The target is a glutathione S-transferase from Litoreibacter: MEWRLPAFKGLRYTGEMYEIYSVDHSLYCAKLRLALRTKGVAWRDIPPTSDYLARVPTGNLPALVDGDLTLTDSEAIAEYLEEKHPSPAMLPTGLIPRAKCRELSRFHDTRLEPALRLLFSNVDPATRSGSEVEEAHAGITKRLTALSALLDQSPLPRDRLWLCDCGLIVTLEWLNIMERHSVLPALHWSGTVRSYRAQMATLPDVTQELTSYRPHMYEWMQSKGAVERKP

The starting binder is a nanobody, numbered sequentially rather than by an antibody scheme: QWQLVESGGGLVQAGGSLRLSCTASGFDSSFQAFGWYRQTAGNEREWVAFITRRGETYYADSVKGRFTISRDNAKNTVYLQMNSLKPEDTAVYYCATLYYPGHVIYQYWGQGTPVTVSS

Predicted structure:
Amino acid sequence: MEWRLPAFKGLRYTGEMYEIYSVDHSLYCAKLRLALRTKGVAWRDIPPTSDYLARVPTGNLPALVDGDLTLTDSEAIAEYLEEKHPSPAMLPTGLIPRAKCRELSRFHDTRLEPALRLLFSNVDPATRSGSEVEEAHAGITKRLTALSALLDQSPLPRDRLWLCDCGLIVTLEWLNIMERHSVLPALHWSGTVRSYRAQMATLPDVTQELTSYRPHMYEWMQSKGAVERKP
Amino acid sequence: QWQLVESGGGLVQAGGSLRLSCTASGFDSSFQAFGWYRQTAGNEREWVAFITRRGETYYADSVKGRFTISRDNAKNTVYLQMNSLKPEDTAVYYCATLYYPGHVIYQYWGQGTPVTVSS
């Protein structure tokens, strides 16, 4: 027996309308929305339904629905969108710049975000593990140092979004929020990473996504009993 | 650890009403949706109603107009108000949730609460 989702109400989208299975506070759903905004395609977020695990056996989010296709993994979805909608591009032209963009995108998904991920189970002060937070802090510090070096070596301009930026922006915002709620000791933010965040914050698609996403991030933190440290 | 705990089941005459409750200790914004299902002996569980985190509600055709699902976020409780009950509503009622702790969606079930509607 299947639940049926309501038809999207309100705005009428023109062009391609994608459905994205998503959760409001999900990091990788926010990554995907940055890619969707960059492509200028229409989409609507839909909640997972009782049939979700039959459609997505791994249970991960986000999942894109395009007609009969259900596709998971935010990176795979972004690459699909890049091929289907070549313009505006999310990958640069040229073999080496494309490879470096993908390298940095994979660094985010396989190195940086997993280090942050340990903190999500430690945001509740009542159940926080000091040893897990110390481990996460050390791992995040190492990855931020590597990120600084990768950004210094990057050939990519920072006046637009590339595939590699979509996850980095969201994860760096989560790290800032974790610090603001005293989940971990202060992190060292290199000048390179600070400059990168500042440059990305000027882009309209980033402003639009973070304006809508940040309230969900704070709501999730509050629901876990975290208290924002006031400046 | 948390669990889903149903309550409010029992014996009721046809045409009567019951209110089922599903409460979870320690629930937070990881709970994305709640549903009620029911099962009679020898049959698969049948979906009854579903409520999203944002309050959107959905019902199986067999219960529309008679059952109402609602949610009290302050109490981490989901209710199923069952009115105009019929003998064919007799079943064990299960609460279920779609839970997203930050990686993948999990579906979890309560233990069930029996409802008997006598003719």

The nanobody's CDR3 lies across target loops carrying V23 to S26, P48 and G59 to L61, and reaches the helical residue Y52. CDR1 meets a target helix bearing W220, S223 and K224, while CDR2 sits near target D24 and P47. All structures and effects on binding here are computed, from a structure prediction model's assessment of the interface, and none is measured. Each mutant is built on the best design so far, called the template.

The first mutant is Q107R, in CDR3, where the glutamine only grazes target S50 and L53. Predicted affinity rises, and the mutant becomes the template. The arginine hydrogen bonds to the backbone of target S50, probably helped by its longer reach, although binder G102 loses a hydrogen bond to target R117.

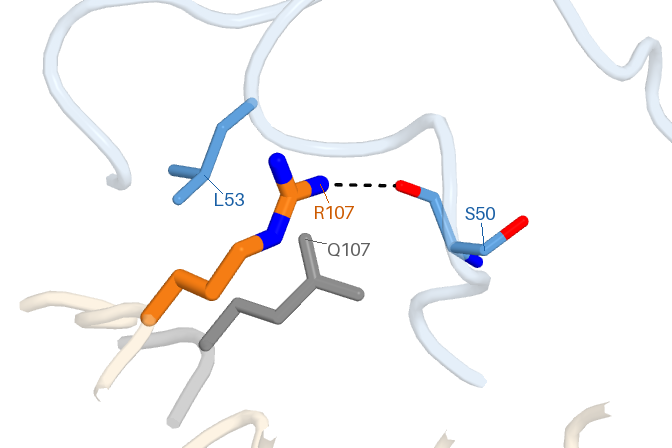
Q107R beside target S50 and L53, with the old side chain gray, the new one orange and target residues blue. Dashes in these pictures mark polar contacts in a single prediction; a bond that most other predictions lack is treated as absent in the text.

I105L alters a CDR3 isoleucine that rests against target P48, Y52, L53, G59 and L61. The modelled interaction gets stronger, so leucine stays. It keeps the backbone hydrogen bond with target G59 but leaves L61, while binder S30 and Y99 gain hydrogen bonds to target W220 and K224, respectively. The benefit may come from a small shift in how the nanobody sits.

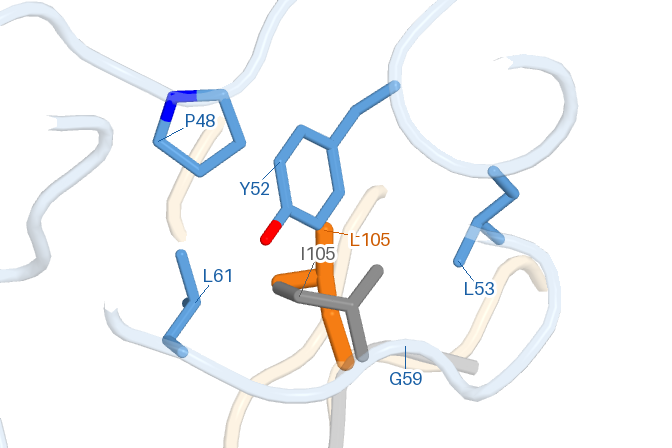
I105L among target P48, Y52, L53, G59 and L61.

L98Q and V104Q replace CDR3 residues that touch target P48 and G59, respectively. The predicted loss is large, and the template stands. The model cannot place this nanobody with confidence. Trading hydrophobic side chains for amides plausibly undermines the loop's packing, though either substitution could be responsible.

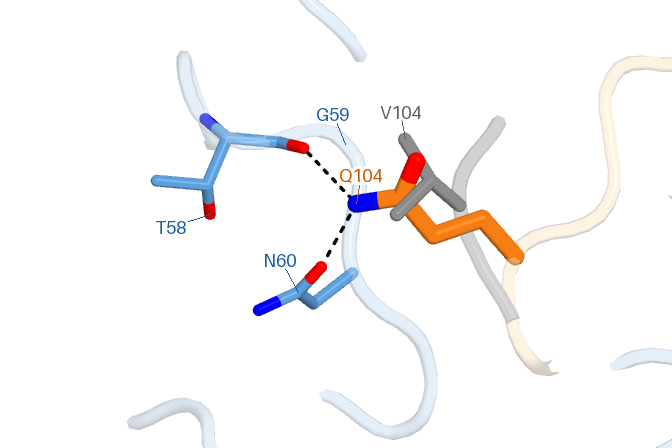
V104Q with target T58, G59 and N60.

Next, S30D is paired with V104T. The CDR1 serine hydrogen bonds to target W220 and K224, and the valine lies against target G59. This mutant ranks better, and both substitutions carry forward. The aspartate forms a salt bridge with target K224 and hydrogen bonds to H25 and W220, while threonine, close to valine in shape, keeps the G59 contact. The charge pairing is an appealing explanation, but the two effects cannot be separated.

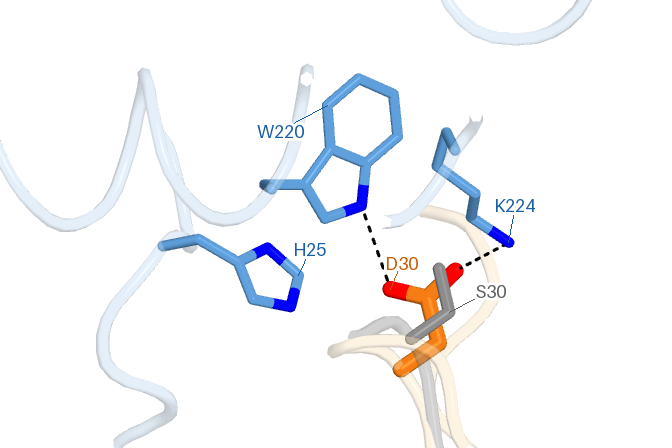
S30D with target H25, W220 and K224.

S29Q and Y100N span two loops. In CDR1, S29 touches target W220 and hydrogen bonds to H25 and S223. In CDR3, Y100 nestles against target V23, H25 and L61 and hydrogen bonds to S26. Predicted affinity falls sharply, and neither is kept. The glutamine retains the backbone hydrogen bonds but lacks serine's side-chain bond to target S223, and the asparagine hardly reaches the tyrosine's former neighbours. Losing the ring probably leaves a gap.

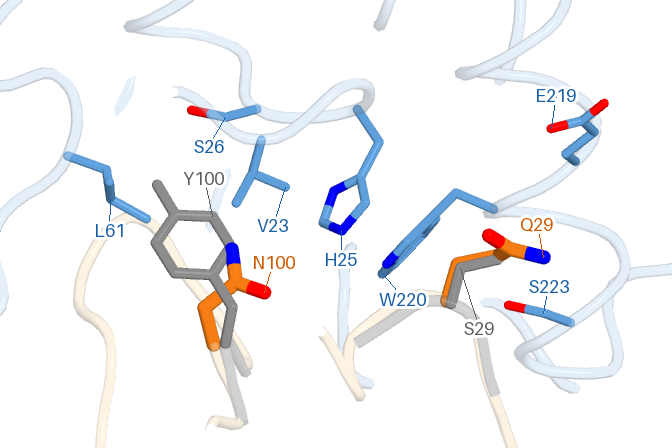
S29Q and Y100N with target V23, H25, S26, L61, W220 and S223.

T104M changes only the CDR3 threonine that sits on target G59. The modelled interface deteriorates, so threonine remains. Methionine contacts target T58 instead, suggesting that a short, branched side chain fits better against the glycine than a long, flexible one.

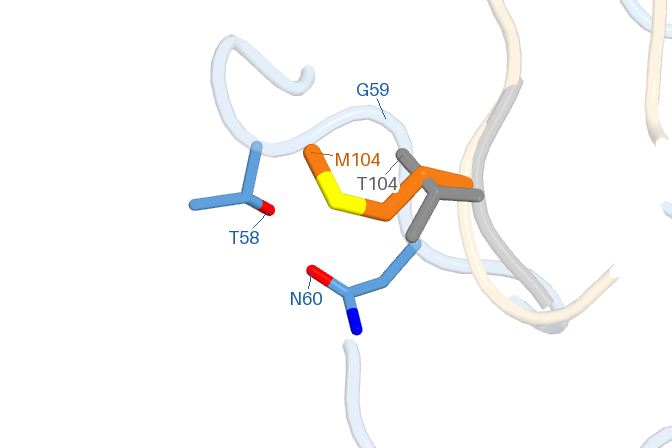
T104M beside target T58, G59 and N60.

A33G and Y58S shrink a CDR1 alanine with no stable target contact and a CDR2 tyrosine that leans on target W3 and L5. The result is a predicted gain, and both join the template. Neither new residue holds a steady contact, but binder L98 and R107 now meet target L53. The loops may settle differently, though the contacts offer no direct explanation.

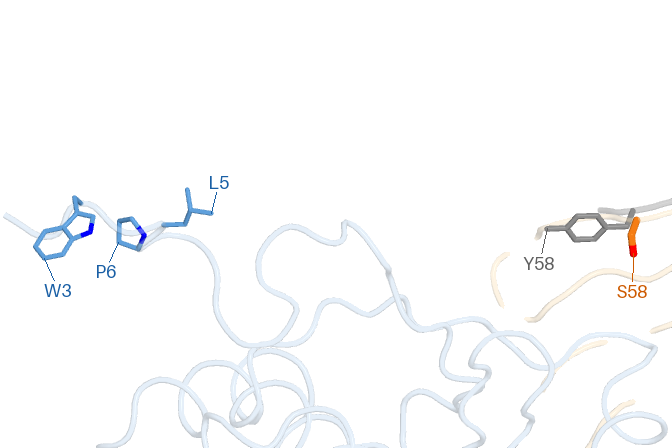
Y58S with target W3, L5 and P6.

D30S and Y99E both involve partners of target K224. Binder D30 forms a salt bridge with it, besides bonding to target H25 and W220, and Y99 in CDR3 hydrogen bonds to it. The mutant ranks far worse and is dropped. The serine merely brushes target S223, the glutamate finds no lasting partner, and binder S29 comes away from target W220. An acid at position 99 apparently cannot stand in for the one at 30.

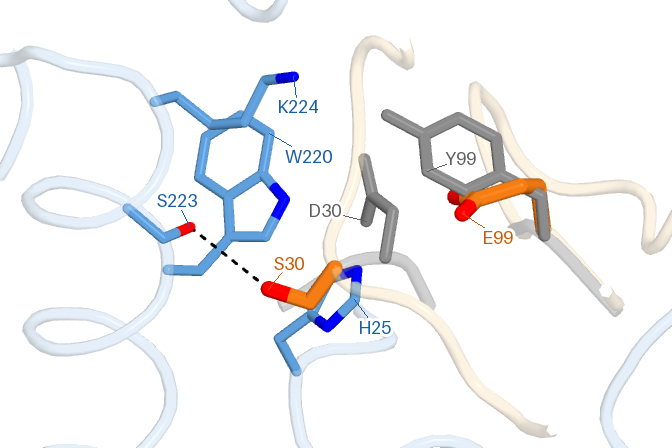
D30S and Y99E with target H25, W220, S223 and K224.

Y100H comes with R107W. The tyrosine contacts target V23, S26 and L61, while the arginine bonds to the target's S50 backbone and touches L53. The modelled interaction gets much weaker, leaving the template unchanged. No reliable binding geometry emerges. Histidine may be too short to replace tyrosine, and rigid tryptophan may be unable to reproduce arginine's hydrogen bond.

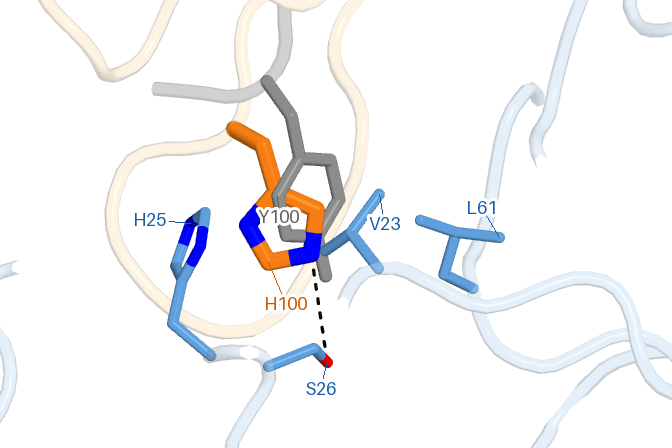
Y100H among target V23, H25, S26 and L61.

Q32Y enlarges a CDR1 residue touching target V23, and the accompanying L105I restores isoleucine against target P48, Y52, G59 and L61. A large predicted loss follows, and the pair is discarded. The nanobody's placement is too uncertain to read contacts from. Since earlier templates accommodate isoleucine, crowding by the tyrosine is the likelier cause.

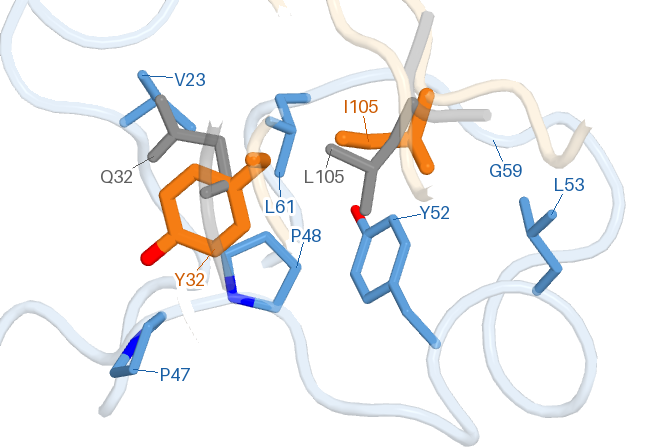
Q32Y and L105I with target V23, P48, Y52, G59 and L61.

F50E and Y100N remove two aromatic rings, one in CDR2 against target T49 and S50, the other against target V23, S26 and L61. Predicted affinity falls steeply, so both rings stay. The glutamate hydrogen bonds to target S50, but the asparagine keeps only V23, and binder W47, T52 and L98 lose contacts along the target's P47 to S50 loop. New polar bonds seem not to repay the lost packing.

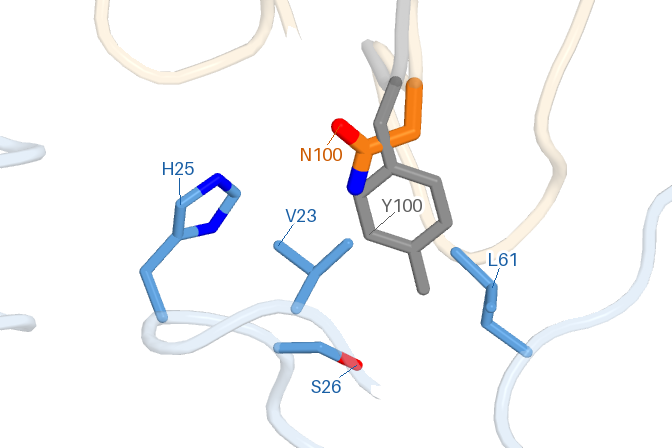
Y100N with target V23, H25, S26 and L61.

D30M and H103Y replace the aspartate bonded to target H25, W220 and K224, and a CDR3 histidine that skims target Y28, R117 and G59 to L61. This combination ranks worse and is set aside. The tyrosine meets target Y28 and hydrogen bonds to E113 and R117. Methionine, however, only rests against target K224, and binder S29 and Y99 lose hydrogen bonds to that helix. Those losses probably outweigh whatever the tyrosine adds.

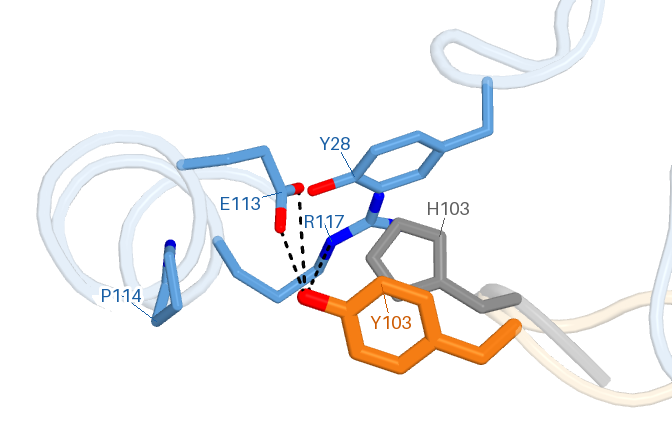
H103Y with target Y28, E113, P114 and R117.

D28N and D30S neutralize the CDR1 aspartates, each of which forms a salt bridge with target K224. The modelled interaction weakens, and the template keeps its acids. The asparagine touches target S223 and the serine hydrogen bonds to K224, but the salt bridges are gone. The lysine appears to prefer charged partners here.

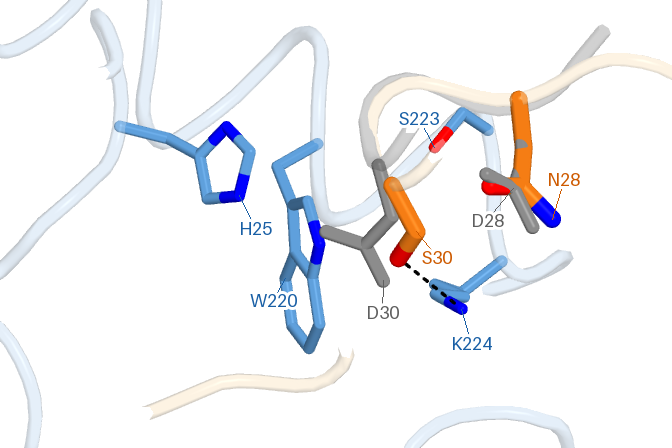
D28N and D30S with target H25, W220, S223 and K224.

R53K and P101E alter a CDR2 arginine in faint contact with target D24 and a CDR3 proline with no consistent partner. The modelled interface improves, and both are adopted. Neither new side chain steadily engages the target, but binder H103 gains a backbone hydrogen bond with target L61 and contact with E113. Removing proline may let CDR3 adjust, although a contribution from R53K cannot be excluded.

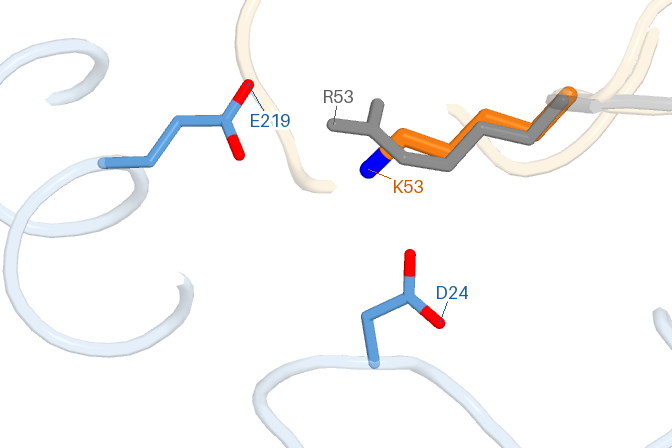
R53K with target D24 and E219.

L105I now appears alone, where leucine touches target P48, Y52 and L61 and bonds to the G59 backbone. Predicted affinity is essentially unchanged, so the template retains leucine. Isoleucine preserves those contacts and adds target L53, which binder L98 loses. Leucine's earlier advantage seems to depend on the surrounding sequence.

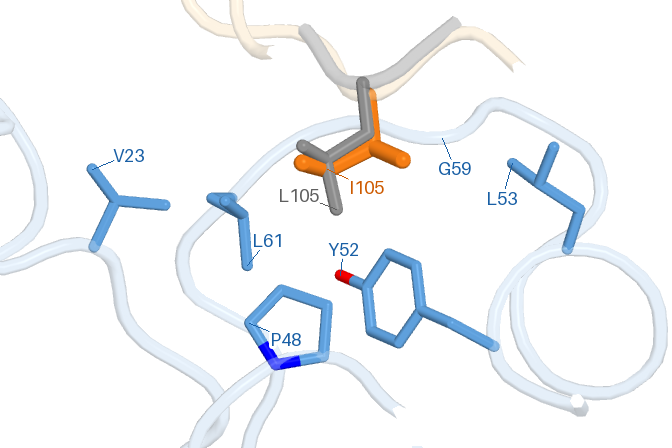
L105I among target P48, Y52, L53, G59 and L61.

The best design carries S30D, A33G, R53K, Y58S, P101E, V104T, I105L and Q107R, and ranks far better than the start, with a confidently predicted interface: QWQLVESGGGLVQAGGSLRLSCTASGFDSDFQGFGWYRQTAGNEREWVAFITKRGETSYADSVKGRFTISRDNAKNTVYLQMNSLKPEDTAVYYCATLYYEGHTLYRYWGQGTPVTVSS

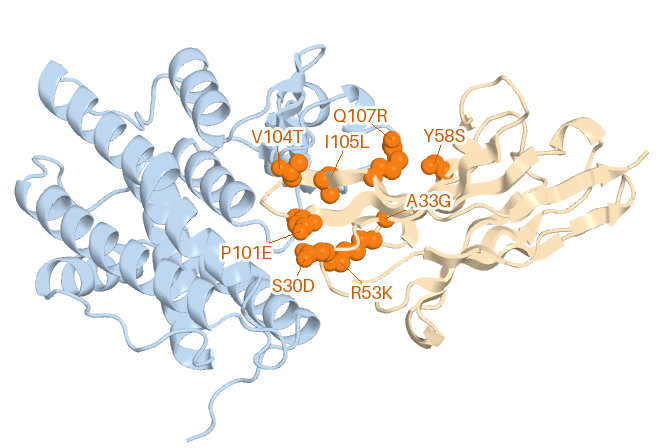
The final complex, with the target pale blue, the binder pale orange and side chains that differ from the start as orange spheres.

Against this target, the predictions favor an acidic CDR1 and a closely fitting CDR3. Binder D28 and D30 pair with target K224, supported by a hydrogen bond from binder Y99, while the small binder S29 bonds to target S223. In CDR3, the preferred pattern is tyrosine at 100 against the target's V23 to S26 loop, leucine at 98 and leucine or isoleucine at 105 around target P48, a compact residue at 104 over target G59, and arginine at 107 reaching the target's S50 backbone. In the final model, binder H103 also bonds to target E113 and R117, and binder F50 covers target T49 and S50.

The predictions argue against a long side chain at binder position 104. On the less direct evidence of paired substitutions, they also discourage neutralizing the CDR1 acids, shrinking Y100, adding bulk at 32, and putting polar residues at 50 or 98.